# Fitting a minibinder to a Prochlorococcus cupin

A phenylalanine lies on a strand of the target, a cupin type-2 domain-containing protein from Prochlorococcus, with lysines and arginines nearby. The binder is a 72-residue minibinder. Every structure and binding outcome here comes from computation, not experiment.

Target: MKLKKFVPFCFLFIGTLALPQPSLAEEKIEVIPIIQSSKGLSGKNFNYLEGKPELRLLKVKIPVGLKTPIHTHPSPMLIHVTRGRLKHVRGEEINFFRAGDAFIESNNGGPHYVKNVGKKPAILHVGVVSVVGMPTAINK

Starting binder: QERLSNEELLRRAREYLREARAADDDDDADGEGGALADAALQEAYRKARELFSRNGNTELFLRFVEDDDDVQ

In silico complex, binder last:
């Protein structure tokens, strides 16, 4: 509603209260990259799979204190953390992610797990760039 | 070569994490304080990895990380 009524509202003066007006610049379309890379979290380049393409968008909920099994991914994936605090463990590499963070799992990154180390349930949105019939994850 | 015992390696690694966690505010997922605490924990794990590696015991480091996650 701010775009529809904002400027005419200022000209009608019902009462004596005047508020600062947000500029029209607040209504511009913005494109803000969250993550952009040809490399996964492991630092390795990844490749798209060959086959009948299938994109997936998953919502993953991890309760407080729980961790995934150790697993791998056969497809490249985008992960955006929208709530919580995560510890990601791949061999000797430990990383932490919070709400607003994103990372890429490459299909050659190797076995890893994720644990919710925060005090609130974690929510991840996961985009999978895959092919029909390929599982999202393979448990170790 | 003189290497630290498994017990001494674990003791030092736990101290690195304890120091990093003392500054940790894990309730603020949106704040800059949370990002700084995450960086401190990552650095503590990096220091622990280097310590175990220098003592030829990378396998114990992997177990340390797993055991820390599975609840001490």
């Amino acid at each position: 509603m701010k775009l529809k009524k904002f400027v005419p509202f200022c000209f009608l003066f019902i009462g004596t209260l005047a508020l600062p007006q947000p500029s029209l610049a607040e209504e511009k379309i913005e494109v803000i990259p969250i993550i952009q890379s040809s490399k996964g979290l492991s630092g390795k380049n990844f490749n798209y799979l060959e086959g009948k393409p299938e994109l997936r968008l998953l919502k993953v909920k991890i309760p407080v204190g729980l961790k995934t099994p150790i697993h791998t991914h056969p497809s490249p994936m985008l992960i955006h953390v929208t709530r919580g605090r995560l510890k990601h463990v791949r061999g000797e590499e430990i990383n932490f992610f919070r709400a607003g963070d994103a990372f890429i799992e490459s299909n050659n990154g190797g076995p890893h797990y994720v644990k919710n180390v925060g005090k609130k349930p974690a929510i991840l949105h996961v985009g999978v760039v895959s092919v029909v019939g390929m599982p999202t994850a393979i448990n170790k | 070569q003189e290497r630290l015992s498994n017990e001494e390696l674990l003791r030092r690694a736990r101290e690195y994490l304890r120091e990093a966690r003392a500054a940790d505010d894990d309730d603020d997922a949106d704040g800059e304080g949370g990002a700084l605490a995450d960086a401190a924990l990552q650095e503590a794990y990096r220091k622990a990895r280097e310590l175990f590696s220098r003592n030829g015991n990378t396998e114990l480091f992997l177990r340390f990380v797993e055991d820390d996650d599975d609840v001490q």

Changes always name binder residues. Each candidate is built from, and compared with, the working design, the best so far.

## 1. A29D

Problem: What does an acid do at loop position 29?

Solution: Predicted affinity holds level, so A29 stays. Alanine grazes target G84 and R98; aspartate forms a backbone hydrogen bond to R98 and rests against K120, without net gain.

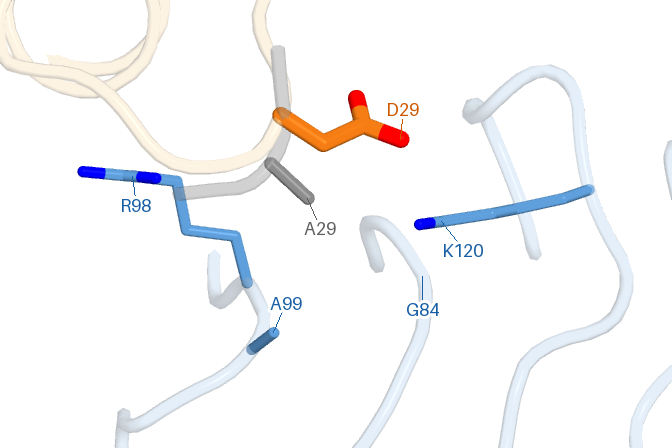
A29D near target G84, R98, A99 and K120, with the old side chain gray, the new orange and target residues blue. Dashes in these pictures mark polar contacts in a single prediction; the text goes by what most predictions agree on, which may be fewer bonds.

## 2. D28V

Problem: How does valine fare in the same loop?

Solution: The modelled interaction is about as strong, and D28 remains. Aspartate only brushes target R98 and valine makes no lasting contact, suggesting little is at stake.

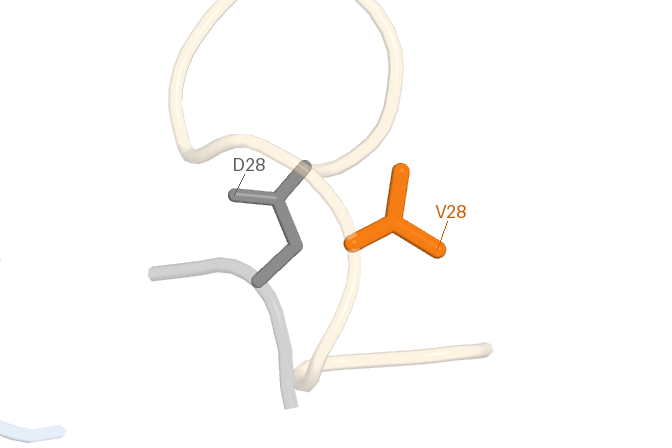
D28V, with no target residue close enough to draw.

## 3. D30E

Problem: What follows from lengthening this loop acid?

Solution: The modelled interface improves, and D30E enters the working design. Both acids merely skim target A99. The benefit may be indirect: binder D27 gains hydrogen bonds to the backbone of target K119 and K120, although binder D70 loses its salt bridge to K67.

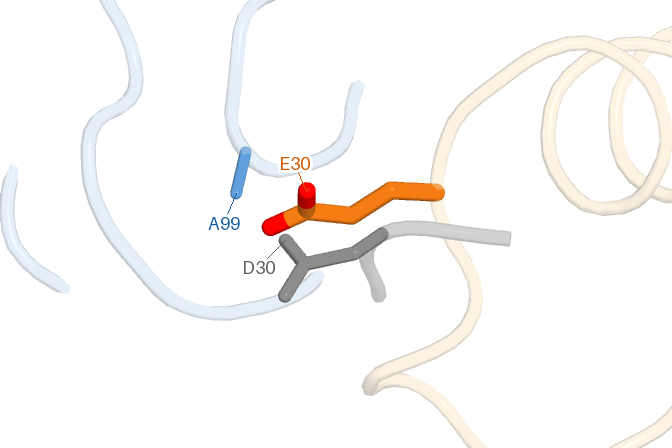
D30E beside target A99.

## 4. G34E+D38E

Problem: How do these glutamates suit helix 2?

Solution: Predicted affinity decreases sharply, and both are discarded. G34 had a backbone hydrogen bond to target R98, while D38 lay against F96 and paired with R85 and R98. The candidate cannot be placed reliably. Longer side chains may crowd this spot, but neither change is tested alone.

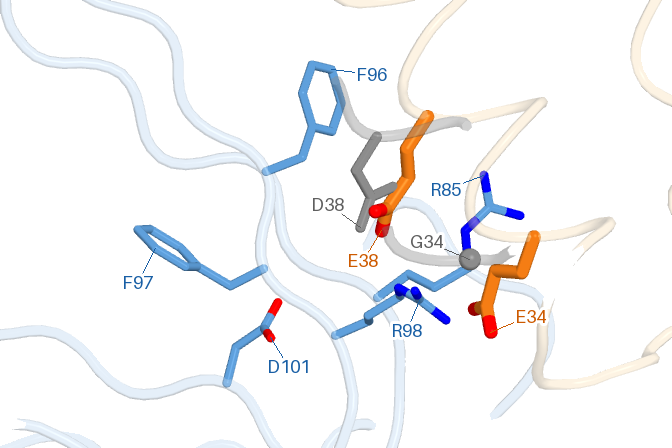
G34E+D38E near target R85, F96, R98 and D101.

## 5. A29D+S53R+D68A

Problem: What happens when charges change in the loop and helices 2 and 3?

Solution: The modelled interaction gets stronger, and all three carry forward. S53 had no stable contact, whereas R53 forms a salt bridge with target E92. Position 29 keeps its backbone bond to R98, and position 68 gives up a faint touch on K87. The new bridge plausibly helps, but the binder also shifts, so credit is uncertain.

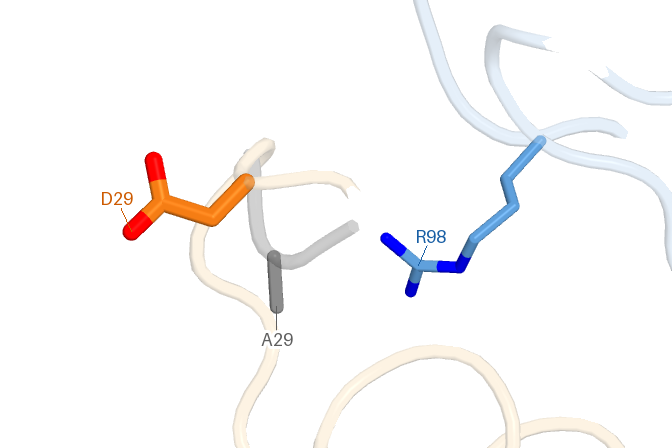
A29D beside target R98.

## 6. D24N

Problem: What if loop position 24 loses its charge?

Solution: The change is computed to be neutral and is not kept. The salt bridge to target R85 disappears, while binder D27 gains one to R98, perhaps compensating.

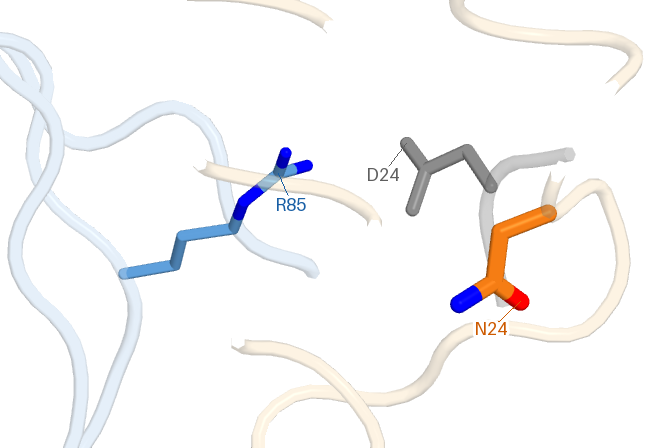
D24N beside target R85.

## 7. D28Y+Y45R

Problem: How does adding a loop tyrosine while replacing one in helix 2 play out?

Solution: The modelled interface deteriorates severely, and neither is adopted. D28 hardly met the target, but Y45 hydrogen-bonded to target K87 and nestled against K87, I94 and F96. With no dependable placement for the candidate, those lost contacts make Y45R the likelier culprit.

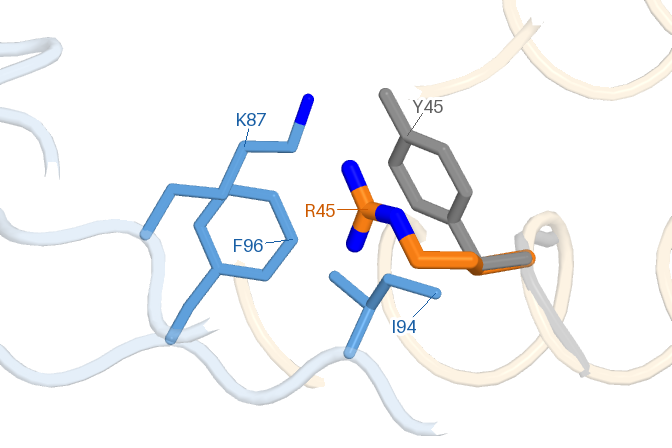
Y45R, laid onto the earlier pose, with target K87, I94 and F96.

## 8. Y45R

Problem: What does this arginine do alone?

Solution: It is expected to hurt greatly, so Y45 stays. Again no trustworthy complex emerges, showing that Y45R suffices for the predicted loss. Arginine probably covers target I94 and F96 poorly and brings positive charge toward K87.

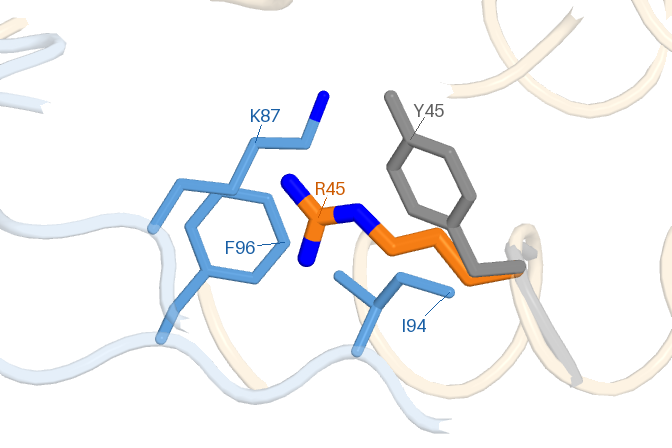
Y45R alone, overlaid on the earlier pose near target K87, I94 and F96.

## 9. R53Q+L62K+E66R

Problem: What comes of redistributing charge across helices 2 and 3?

Solution: Predicted affinity decreases steeply, and the set is dropped. Position 53 trades its salt bridge with target E92 for a hydrogen bond. K62 keeps leucine's contact with G91 but not E92. R66 forfeits glutamate's bridge to K67 and hydrogen bond to Y113, and binder D69 loses its bridges to K87 and K115. Added positive charge probably suits these lysines badly, though no change is isolated.

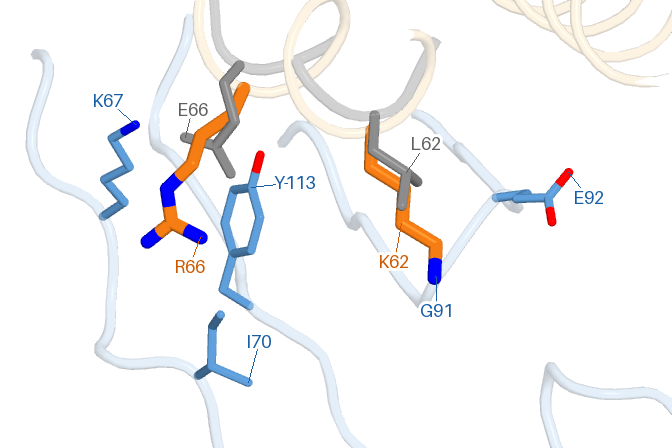
L62K+E66R near target K67, G91, E92 and Y113.

## 10. Y45K

Problem: How does lysine compare with tyrosine in helix 2?

Solution: The modelled interaction gets much weaker, and tyrosine is retained. The candidate has no reliable position on the target. Like arginine, lysine is positive and lacks the ring that lay against target K87, I94 and F96, which may explain both results.

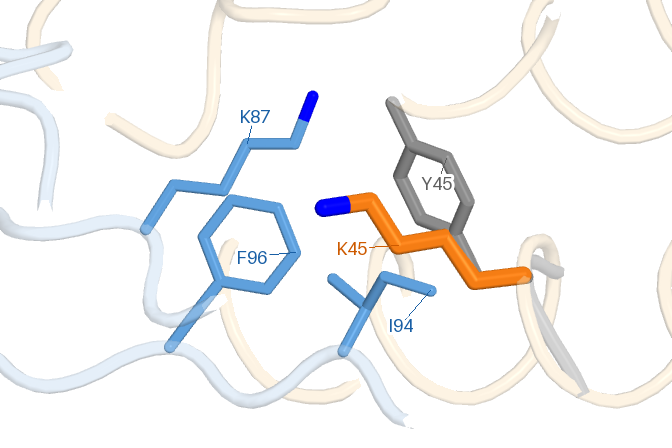
Y45K, superposed on the earlier pose, with target K87, I94 and F96.

## 11. E30F

Problem: What does an aromatic ring do at loop position 30?

Solution: Predicted affinity hardly moves, leaving E30 in place. Phenylalanine loses glutamate's contact with target A99, possibly offset by a new salt bridge between binder D29 and target K120.

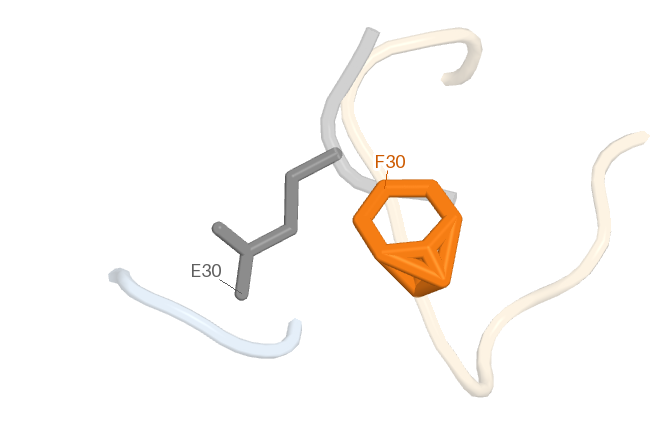
E30F, with the old binder laid onto the new pose and no target residue near enough to draw.

## 12. A35I

Problem: How does extra bulk fare at position 35 in helix 2?

Solution: The change is computed to be unfavorable and is set aside. Both residues only graze target R98, so the contacts do not explain the loss. Isoleucine's branched side chain may suit the helix less well.

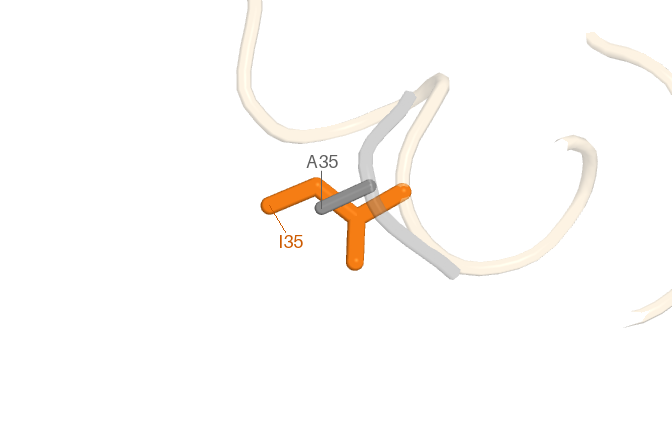
A35I, with no target residue within drawing range.

## 13. G34A

Problem: What does a methyl group add at position 34 in helix 2?

Solution: Predicted affinity increases, and G34A joins the working design. Glycine's backbone bond to target R98 gives way to light contact with R85 and R98. Binder D29 gains a salt bridge to R85, and binder D38 no longer sits close to the like-charged target D101. Alanine may steady the helix and settle the neighboring loop.

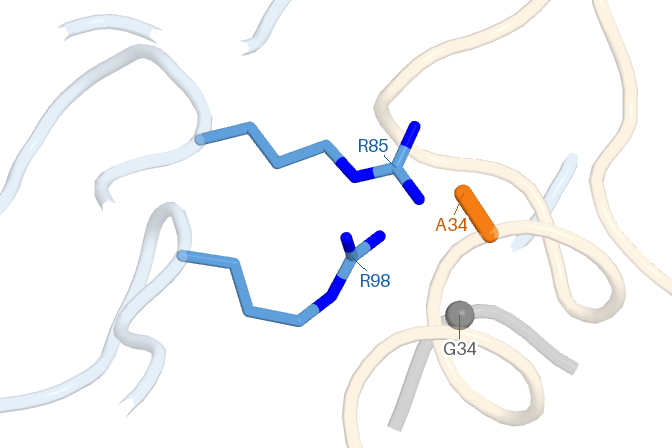
G34A near target R85 and R98.

## 14. A35S+R49I

Problem: What results from this pair in helix 2?

Solution: The modelled interface deteriorates, so both are left behind. Serine meets target R98 more loosely than alanine did, while isoleucine still lies against E92, as arginine did. Binder D29 loses its bridge to R85, and Y45 its packing against K87. Either change could be responsible.

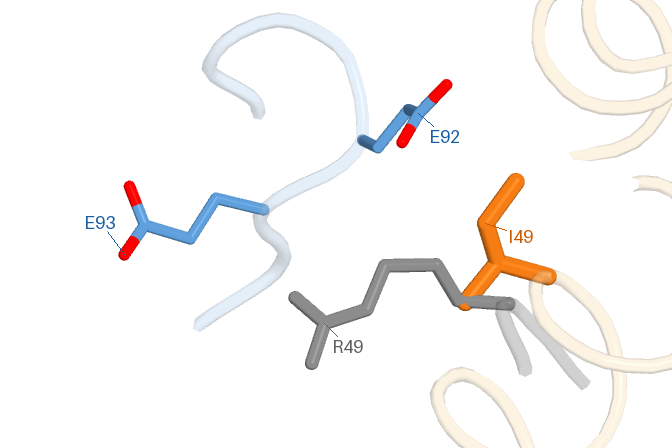
R49I beside target E92 and E93.

## 15. L17V+D27W

Problem: What do a smaller residue in helix 1 and a larger one in the loop bring?

Solution: Together they are expected to help, and both are kept. Position 17 has no lasting target contact before or after, and W27 loses even aspartate's slight touch on target K119. The contacts leave this gain unexplained.

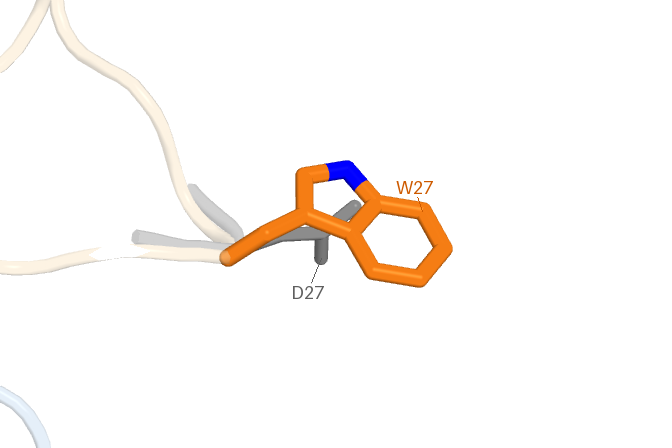
D27W, with no target residue close enough to show.

## 16. A35G+A37G+Y45L

Problem: How does helix 2 respond to smaller side chains?

Solution: Predicted affinity decreases drastically, and none is retained. A35 had rested on target R98 and A37 had brushed R85; now no credible complex is found. Leucine cannot make tyrosine's hydrogen bond to K87, and glycines may loosen the helix, but these effects cannot be separated.

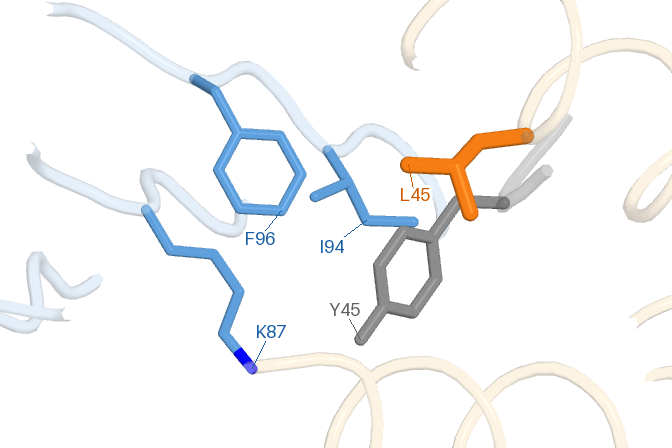
Y45L near target K87, I94 and F96.

## 17. D24L+R53K+L62Y

Problem: What happens with these swaps in the loop and helices 2 and 3?

Solution: The modelled interaction gets far weaker, and the working design stands. L24 loses the salt bridge to target R85, as does binder D29, and K53 loses the one to E92. Y62 contacts G91 and E92 as leucine did. Since D24N was tolerated, losing D24's bridge alone seems an insufficient explanation.

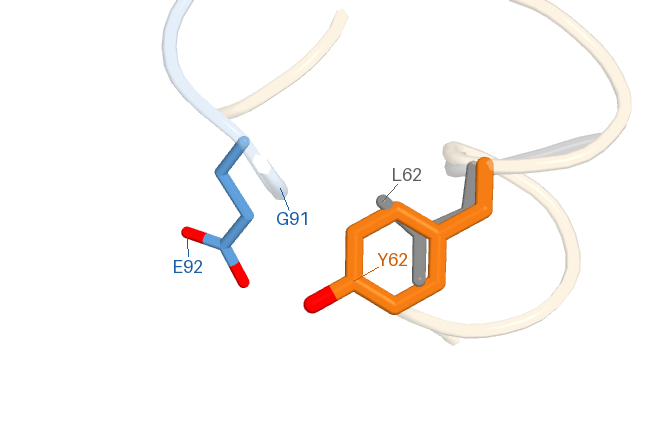
L62Y beside target G91 and E92.

## What this target wants

The best design carries L17V+D27W+A29D+D30E+G34A+S53R+D68A. Its predicted affinity is far above the start's, and its interface is modelled with confidence.

Final binder: QERLSNEELLRRAREYVREARAADDDWDDEGEGAALADAALQEAYRKARELFRRNGNTELFLRFVEDADDVQ

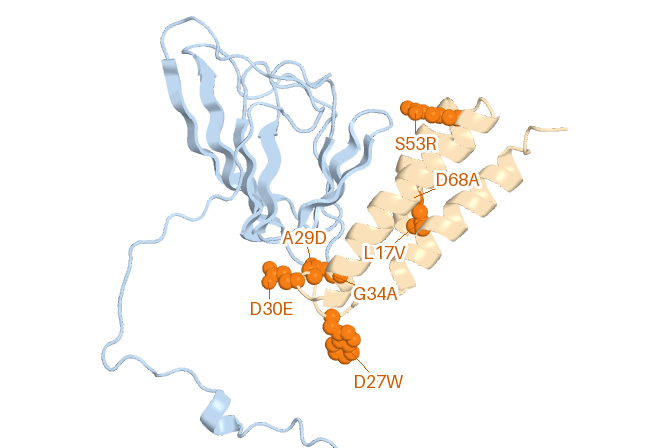
The final complex, with the target pale blue, the binder pale orange and changed side chains as orange spheres.

The predictions favor tyrosine at binder position 45, covering target I94 and F96 and hydrogen-bonding to K87. Binder L41, F61 and V65 extend that nonpolar contact across F96, I94 and V89, while Q42 hydrogen-bonds to N95 and the F96 backbone.

Around this center, they favor complementary charge: binder D29 and D38 at target R85, E66 at K67, D69 at K87 and K115, and R53 at E92. Most of these pairings are not tested singly. Alanine is the preferred residue among those tried at binder positions 34 and 35, near target R85 and R98, whereas loop positions 24, 28 and 30 tolerate some variation.

The computed results argue against a positive side chain at 45 and isoleucine at 35. They also caution, from combined changes only, against glutamates at 34 and 38, glycines in helix 2, losing R53 and adding positive charge to helix 3.